The target was a helix-turn-helix DNA binding protein.

Target sequence: MKLESAATLRAIMEQRKMSMSRLGRYAGCSKSFISALCVGRKTTCTPQLAERIAEALEVPLSLLFVPHESAVSGRNTQKVGAA

Starting nanobody binder, numbered sequentially along the chain: QVQLVETGGGLVQPGGSLRLSCTASGFTSSIAYMRWVRQAPGKGLEWLSGILIRDGFITYADSVKGRFTISRDNAKNTLYLQMNSLQPDDTAVYFCAAAVAYYDSSGNYYESLYYWGQGTQVTVSS

Modelled complex:
């Protein structure tokens, strides 16, 4: 999935009073990854991560993300942060 | 070792209510996130609701918002799903899932392990 607009993501986070830290905890990723999406340093993520982000903000997935063939579908949000 | 066991499923009439329970046991690390998911006959998994354990932040899928309520009793390590106004298309196997937190030396959160229960059947039929 490709993030369509970092500005839209930030605007919805502000409207919902959603911190980068909480969004990361909900989506199962680091605060730094959320920050990278918010400032445009990263524009792609897994479909599962995109779904978790949209779920946390309670908006339709298509508001934030479009399909991207380089983003592998599946359960890759289980990335283990073990040491 | 973490084990999740769902209970409270059964047969209910349309318009009825059920409360599902998911009891967690064997925890050696903190649970960070729990959720309810269902699988209707012949369909894929549908996420219903999630909760961040530490701060109590709760989300719902549009399909169940206003009808289902997620809650947790921290003292009992039990996650609940109160389901009201049940309809035949709510018929599914309902699963509880949990993610255990890992925090690196900088305090960044990562999911380290993800656990699923075995599910409980809910049937809504007249």

All structures and binding effects below were computed, and experiments might show something different.

## Variant 1: Y110R, E111L

Two residues changed in the binder's CDR3 loop. Tyr110 had no steady target contact, while Glu111 lay against target Gly28 and formed a salt bridge with target Arg52. With these mutations, engagement was predicted to be severely impaired. No reliable pose emerged, and the two effects could not be separated.

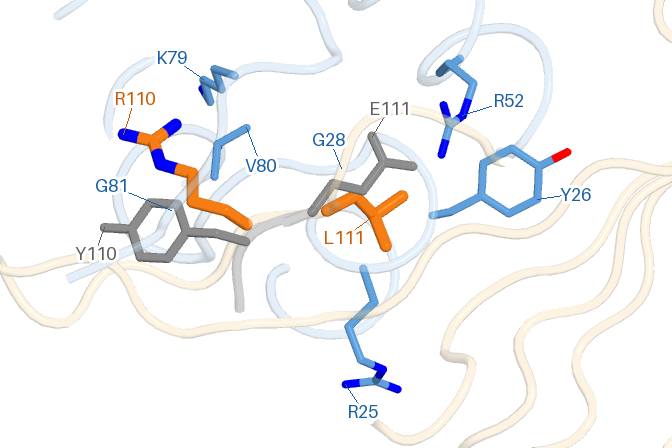
Y110R and E111L on the parent pose near target Gly28 and Arg52, with old side chains gray, new ones orange and target residues blue. Dashes in these pictures mark polar contacts in a single prediction; a bond that most other predictions lack is treated as absent in the text.

## Variant 2: Y110R

Binder Tyr110, which lacked a steady partner, became arginine on its own. With Y110R applied, modelled binding was greatly reduced, and the binder could not be placed reliably. This mutation could therefore account for variant 1, although the contacts did not explain its cost in this background.

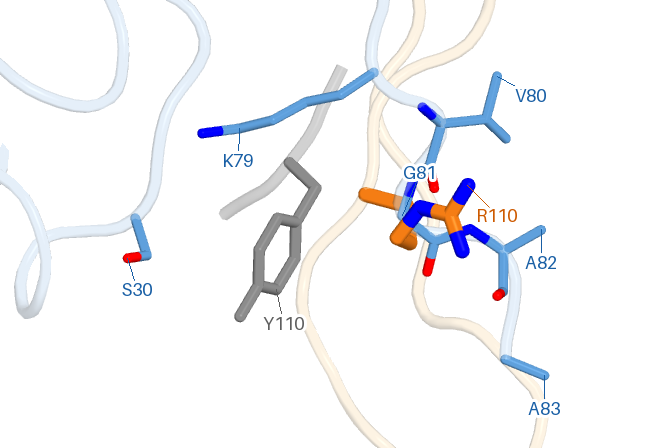
Y110R on the parent pose near target Ser30 and Lys79 to Ala83.

## Variant 3: Y109W, E111V

Binder Tyr109 rested against target Gly24, Arg25 and Gly28 and shared a backbone hydrogen bond with Ser30. Binder Glu111 met target Gly28 and Arg52. When tryptophan and valine were introduced, predicted binding weakened sharply. The pose was uncertain. The larger indole may have fitted poorly against the glycines, but its effect was not isolated.

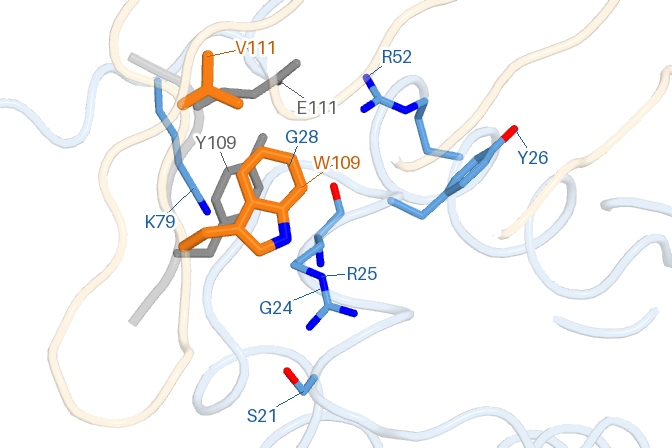
Y109W and E111V on the parent pose near target Gly24, Arg25, Gly28 and Arg52.

## Variant 4: Y33A

Tyr33, in the binder's CDR1, packed against target Tyr26 and Arg52. Once the binder took on alanine here, engagement was expected to be badly impaired. No dependable pose was found. A methyl group was probably too short to replace the ring's packing against target Tyr26.

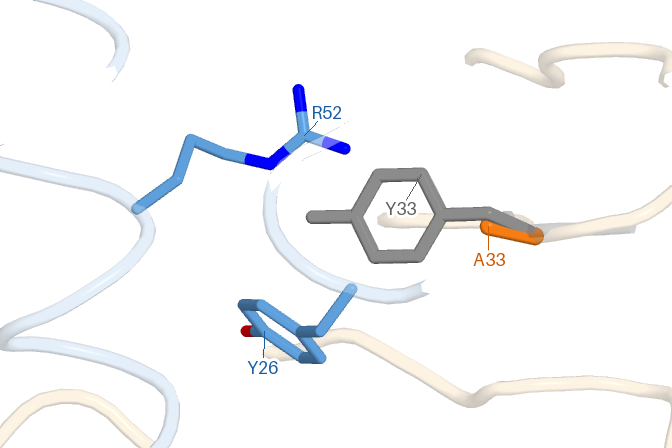
Y33A on the parent pose beside target Tyr26 and Arg52.

## Variant 5: Y109S, E111A

Both mutations shortened binder side chains: Tyr109 had covered target Gly24, Arg25 and Gly28, and Glu111 had reached Gly28 and Arg52. With the pair applied, computed binding fell steeply. The complex was poorly defined. Serine and alanine together plausibly left too little surface to cover the patch around target Gly28.

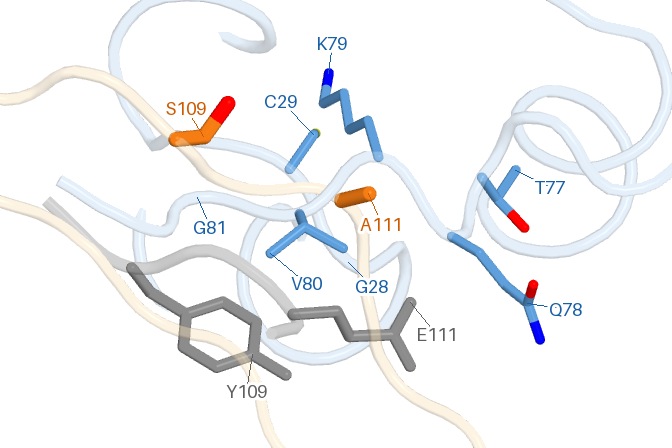
Y109S and E111A on the parent pose near target Gly28, Cys29 and Lys79.

## Variant 6: D55Q, Y110L

Asp55, in the binder's CDR2, formed salt bridges with target Arg22 and Arg25, while binder Tyr110 had no steady contact. When glutamine and leucine replaced them, binding was predicted to weaken greatly. No trustworthy pose remained. Losing the charge that paired with two arginines was a plausible cause, though Y110L may also have contributed.

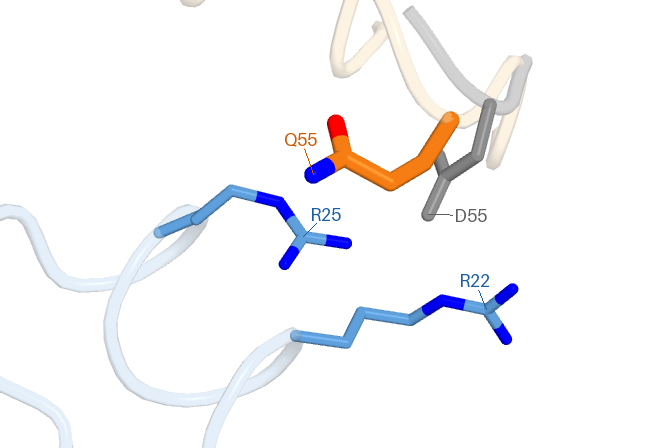
D55Q on the parent pose beside target Arg22 and Arg25.

## Variant 7: Y33R

Binder Tyr33, lying against target Tyr26 and Arg52, became arginine. With this side chain, the binder's predicted engagement was impaired. Its placement was uncertain, but a positive charge near target Arg52 was probably unfavorable. The loss was smaller than with alanine, perhaps because arginine's long chain could still offer some packing.

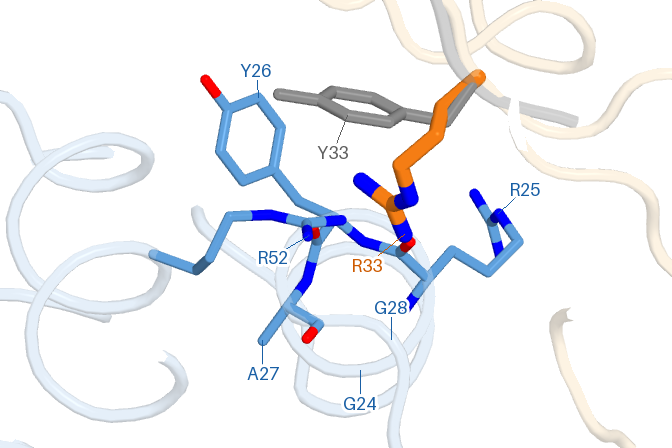
Y33R on the parent pose near target Arg25, Tyr26 and Arg52.

## Variant 8: L52N, Y110E

Binder Leu52 nestled against target Arg22, Arg25 and Tyr26, whereas binder Tyr110 had no regular partner. With asparagine and glutamate in their places, modelled binding was much reduced, and no pose was convincing. Polar asparagine may have suited the target's ring and arginine stems less well than leucine, but Y110E could not be excluded as the cause.

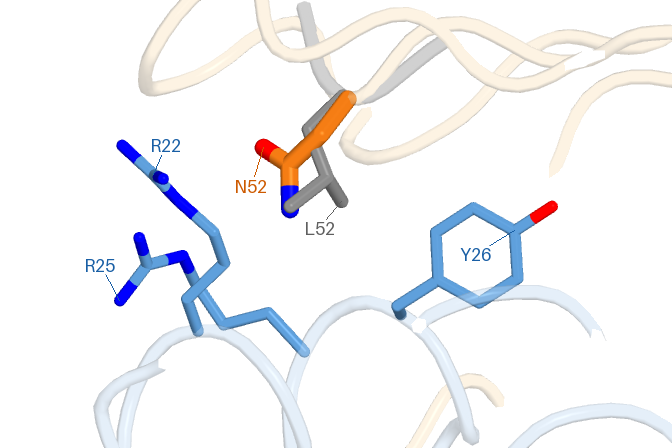
L52N on the parent pose beside target Arg22, Arg25 and Tyr26.

## Variant 9: R54S, I58T

In the binder's CDR2, Arg54 made no lasting contact and Ile58 only grazed target Glu58. When serine and threonine were introduced, predicted binding improved, and this variant became the parent sequence.

Binder Ser54 hydrogen-bonded to target Arg25, while Thr58 still only brushed target Glu58. The likely benefit was a small hydrogen-bonding group replacing a positive charge beside an arginine-rich helix, although this pair alone could not establish that.

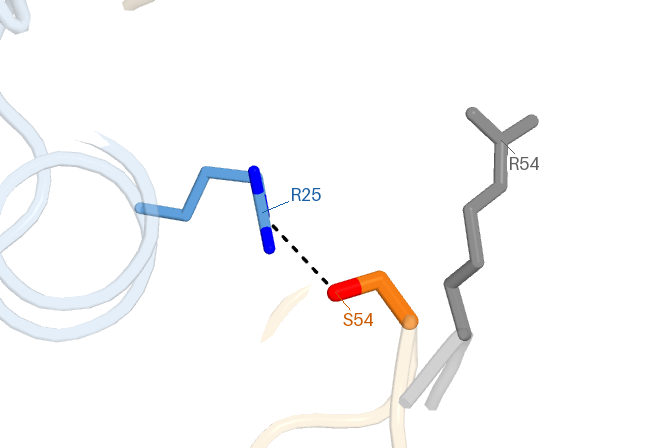
R54S beside target Arg25.

## Variant 10: E111L

Binder Glu111, which touched target Gly28 and paired with target Arg52, became leucine. Once the binder took on E111L, its modelled engagement was enhanced, and the mutation joined R54S and I58T in the parent sequence.

Leu111 kept the Gly28 contact without the salt bridge. Binder Tyr33 gained a hydrogen bond to target Tyr26, and binder Tyr109 gained one to the backbone of target Arg25. Leucine costs less than glutamate to remove from water, which may have let the loops settle more snugly.

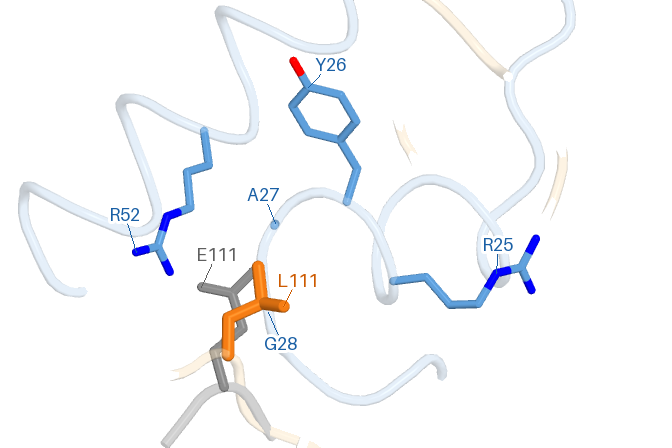
E111L near target Arg25, Tyr26, Gly28 and Arg52.

## Variant 11: T59Y

Binder Thr59 hydrogen-bonded to target Tyr26 and sat against that ring, Ala56 and Glu58. With T59Y applied, binding was expected to be heavily reduced. No reliable complex emerged. Tyrosine was probably too large for a site where threonine fitted closely between target residues.

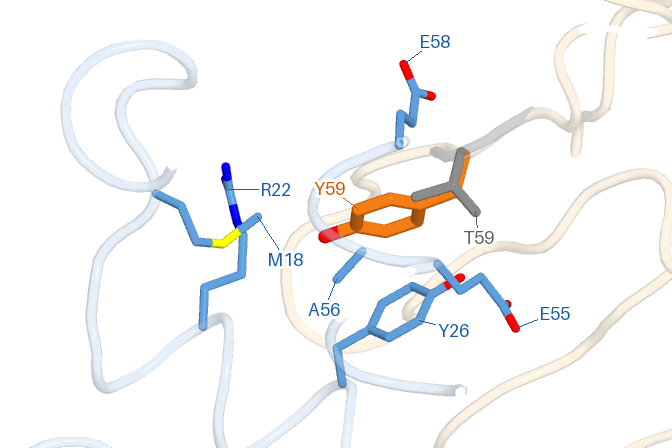
T59Y on the parent pose among target Tyr26, Glu55, Ala56 and Glu58.

## Variant 12: A99D, L111F

In the binder's CDR3, Ala99 had no steady contact and Leu111 lay against target Gly28. When aspartate and phenylalanine were introduced, computed binding weakened sharply.

Asp99 formed a salt bridge with target Arg52, and Phe111 contacted target Tyr26, Gly28 and Arg52. However, the pose shifted, and binder Arg35 lost its salt bridge to target Glu55, which binder Thr59 now touched. The rearrangement may have cost more than the new contacts returned, with neither mutation singled out.

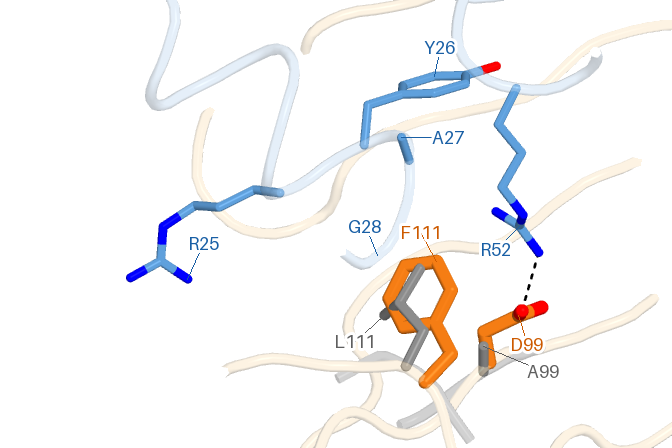
A99D and L111F near target Tyr26, Gly28 and Arg52, with the parent binder laid onto the new pose.

## Variant 13: Y33M, Y110R

Binder Tyr33 packed against target Tyr26 and hydrogen-bonded to both it and Glu55. Binder Tyr110 just skimmed target Gly28. With methionine and arginine in the binder, engagement was predicted to be enhanced, and both were carried into the parent sequence.

Met33 retained the Tyr26 packing, and Arg110 stayed marginal. Binder Leu45 reached target Val80, while binder Thr59 traded its Tyr26 hydrogen bond for packing against target Glu55 and a bond to that residue's backbone. Binder Trp47 lost its hydrogen bond to Glu55.

Flexible, uncharged methionine may have supplied the packing that alanine lacked while letting the interface adjust. Neither mutation was isolated here, but the contrast with variant 2 suggested that the effect of Arg110 depended on the surrounding sequence.

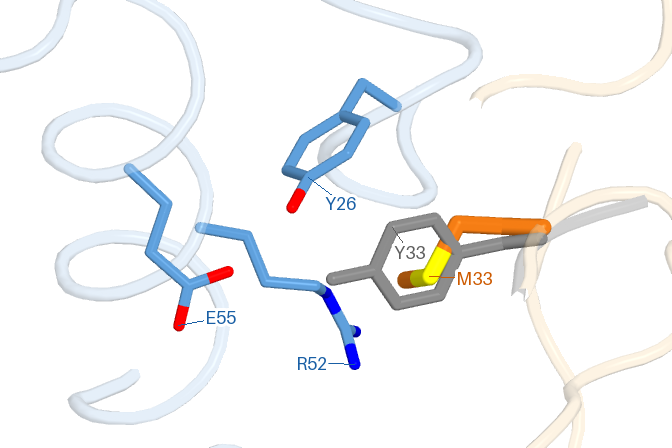
Y33M near target Tyr26, Arg52 and Glu55.

## Variant 14: S54R

Binder Ser54, hydrogen-bonded to target Arg25, was returned to arginine. With S54R applied, predicted binding dropped steeply.

Arg54 found no steady partner and the pose moved. Binder Met33 and Leu45 lost contact with target Tyr26 and Val80, respectively, and binder Thr59 switched a hydrogen bond from target Glu55 back to Tyr26. This single mutation supported serine's role in variant 9, and repulsion from target Arg25 was a likely reason for the loss.

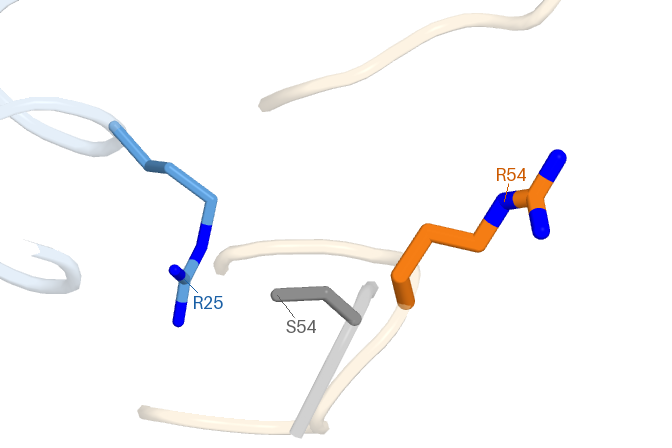
S54R beside target Arg25.

## Variant 15: L52R, R110E

Binder Leu52 leaned on target Arg25 and Tyr26, and binder Arg110 scarcely reached target Gly28. When arginine and glutamate were introduced, modelled binding weakened greatly, leaving no dependable pose. A positive charge beside target Arg25 was a plausible problem, although, as in variant 8, position 110 also became glutamate and could have been responsible.

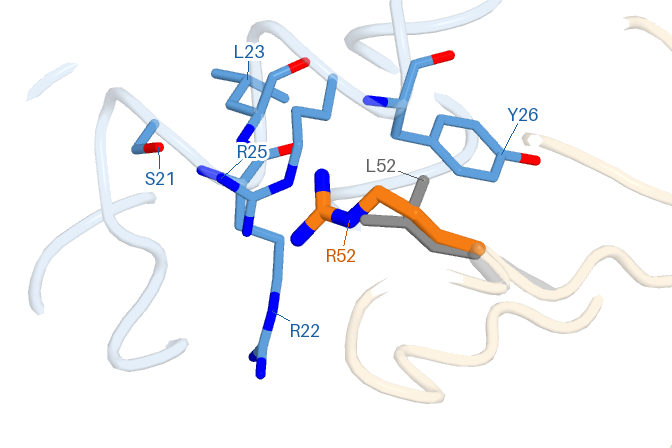
L52R on the parent pose near target Arg22, Arg25 and Tyr26.

## Variant 16: I51Y

Binder Ile51 made only glancing contact with target Tyr26. Once the binder took on tyrosine here, its engagement was expected to be impaired.

Tyr51 had no steady target contact. Binder Leu45 left target Val80, and binder Thr59 exchanged its hydrogen bonds to target Glu55 and Glu58 for one to Tyr26 and packing against Glu58. The larger ring probably acted indirectly, by disturbing CDR2.

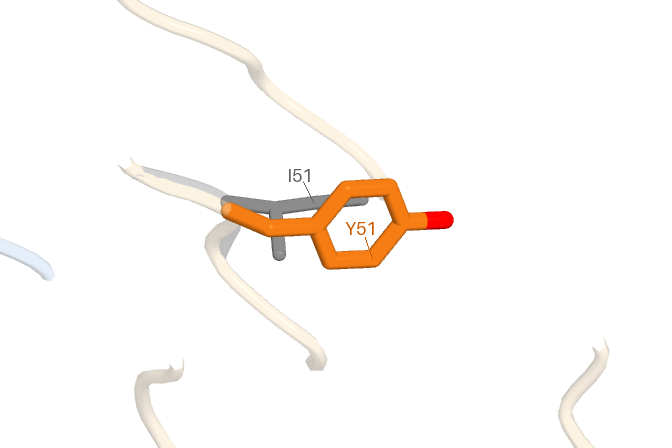
I51Y, with no target residue close enough to be drawn.

## Variant 17: Y109F, L111V

Binder Tyr109 hydrogen-bonded to the backbone of target Arg25 and covered Arg25, Gly28 and Cys29. Binder Leu111 touched target Gly28 and Arg52. With both mutations applied, computed binding was greatly reduced.

Phe109 lost the hydrogen bond and the Cys29 contact, while Val111 kept both partners. Binder Leu45 and Thr59 changed as in variant 16, and binder Ser112 gained a backbone hydrogen bond to target Arg52. The missing hydroxyl was a plausible cause, though the shorter valine may have contributed.

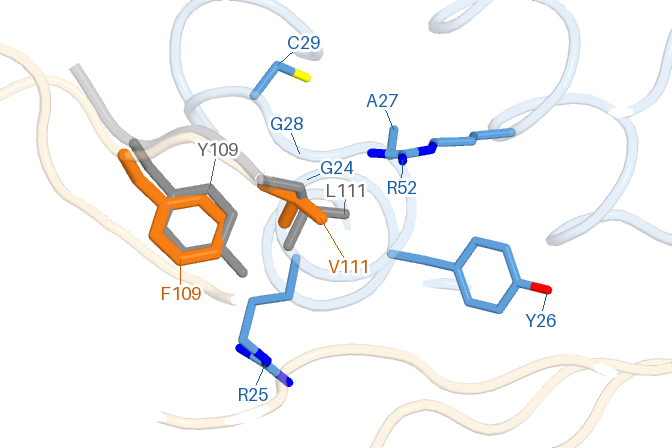
Y109F and L111V near target Arg25, Gly28, Cys29 and Arg52.

## Final sequence

Variant 13 was the best overall. It carried Y33M, R54S, I58T, Y110R and E111L, had a confidently modelled interface, and was predicted to bind far better than the start.

Final binder: QVQLVETGGGLVQPGGSLRLSCTASGFTSSIAMMRWVRQAPGKGLEWLSGILISDGFTTYADSVKGRFTISRDNAKNTLYLQMNSLQPDDTAVYFCAAAVAYYDSSGNYRLSLYYWGQGTQVTVSS

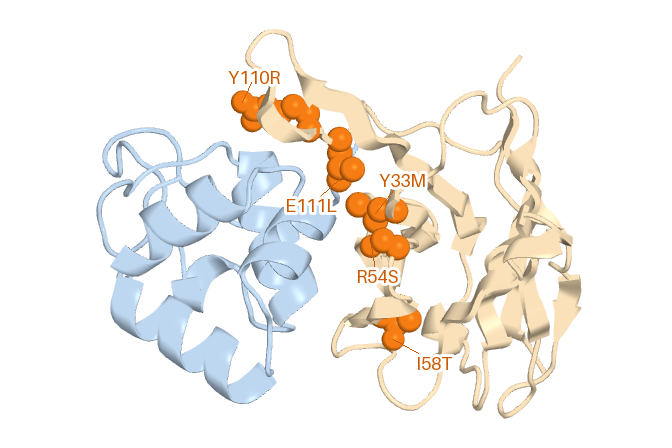
The final complex, with the target pale blue, the binder pale orange and side chains that differ from the start as orange spheres.

## What this target wants from a binder

The predictions favored a CDR2 that complemented target Arg22, Arg25 and Tyr26: hydrophobic Leu52 and Phe57 for packing, acidic Asp55 for salt bridges, and small, polar Ser54 and Thr59 for hydrogen bonds. Of these positions, only 54 and 59 were tested singly.

Binder position 33 did best with a sizeable uncharged side chain, methionine or tyrosine, against target Tyr26. Around target Gly28, the models favored leucine over glutamate at binder position 111, even at the cost of a salt bridge, and paired mutations pointed to keeping Tyr109. Binder Arg35 and Lys65 paired with target Glu55 and Glu58 but were never varied.

The predictions argued against arginine at binder positions 33 and 54, alanine at 33, and bulky tyrosine at 51 or 59. Position 110 called for caution despite its minimal contact, since arginine there was costly in one background and part of the best design in another.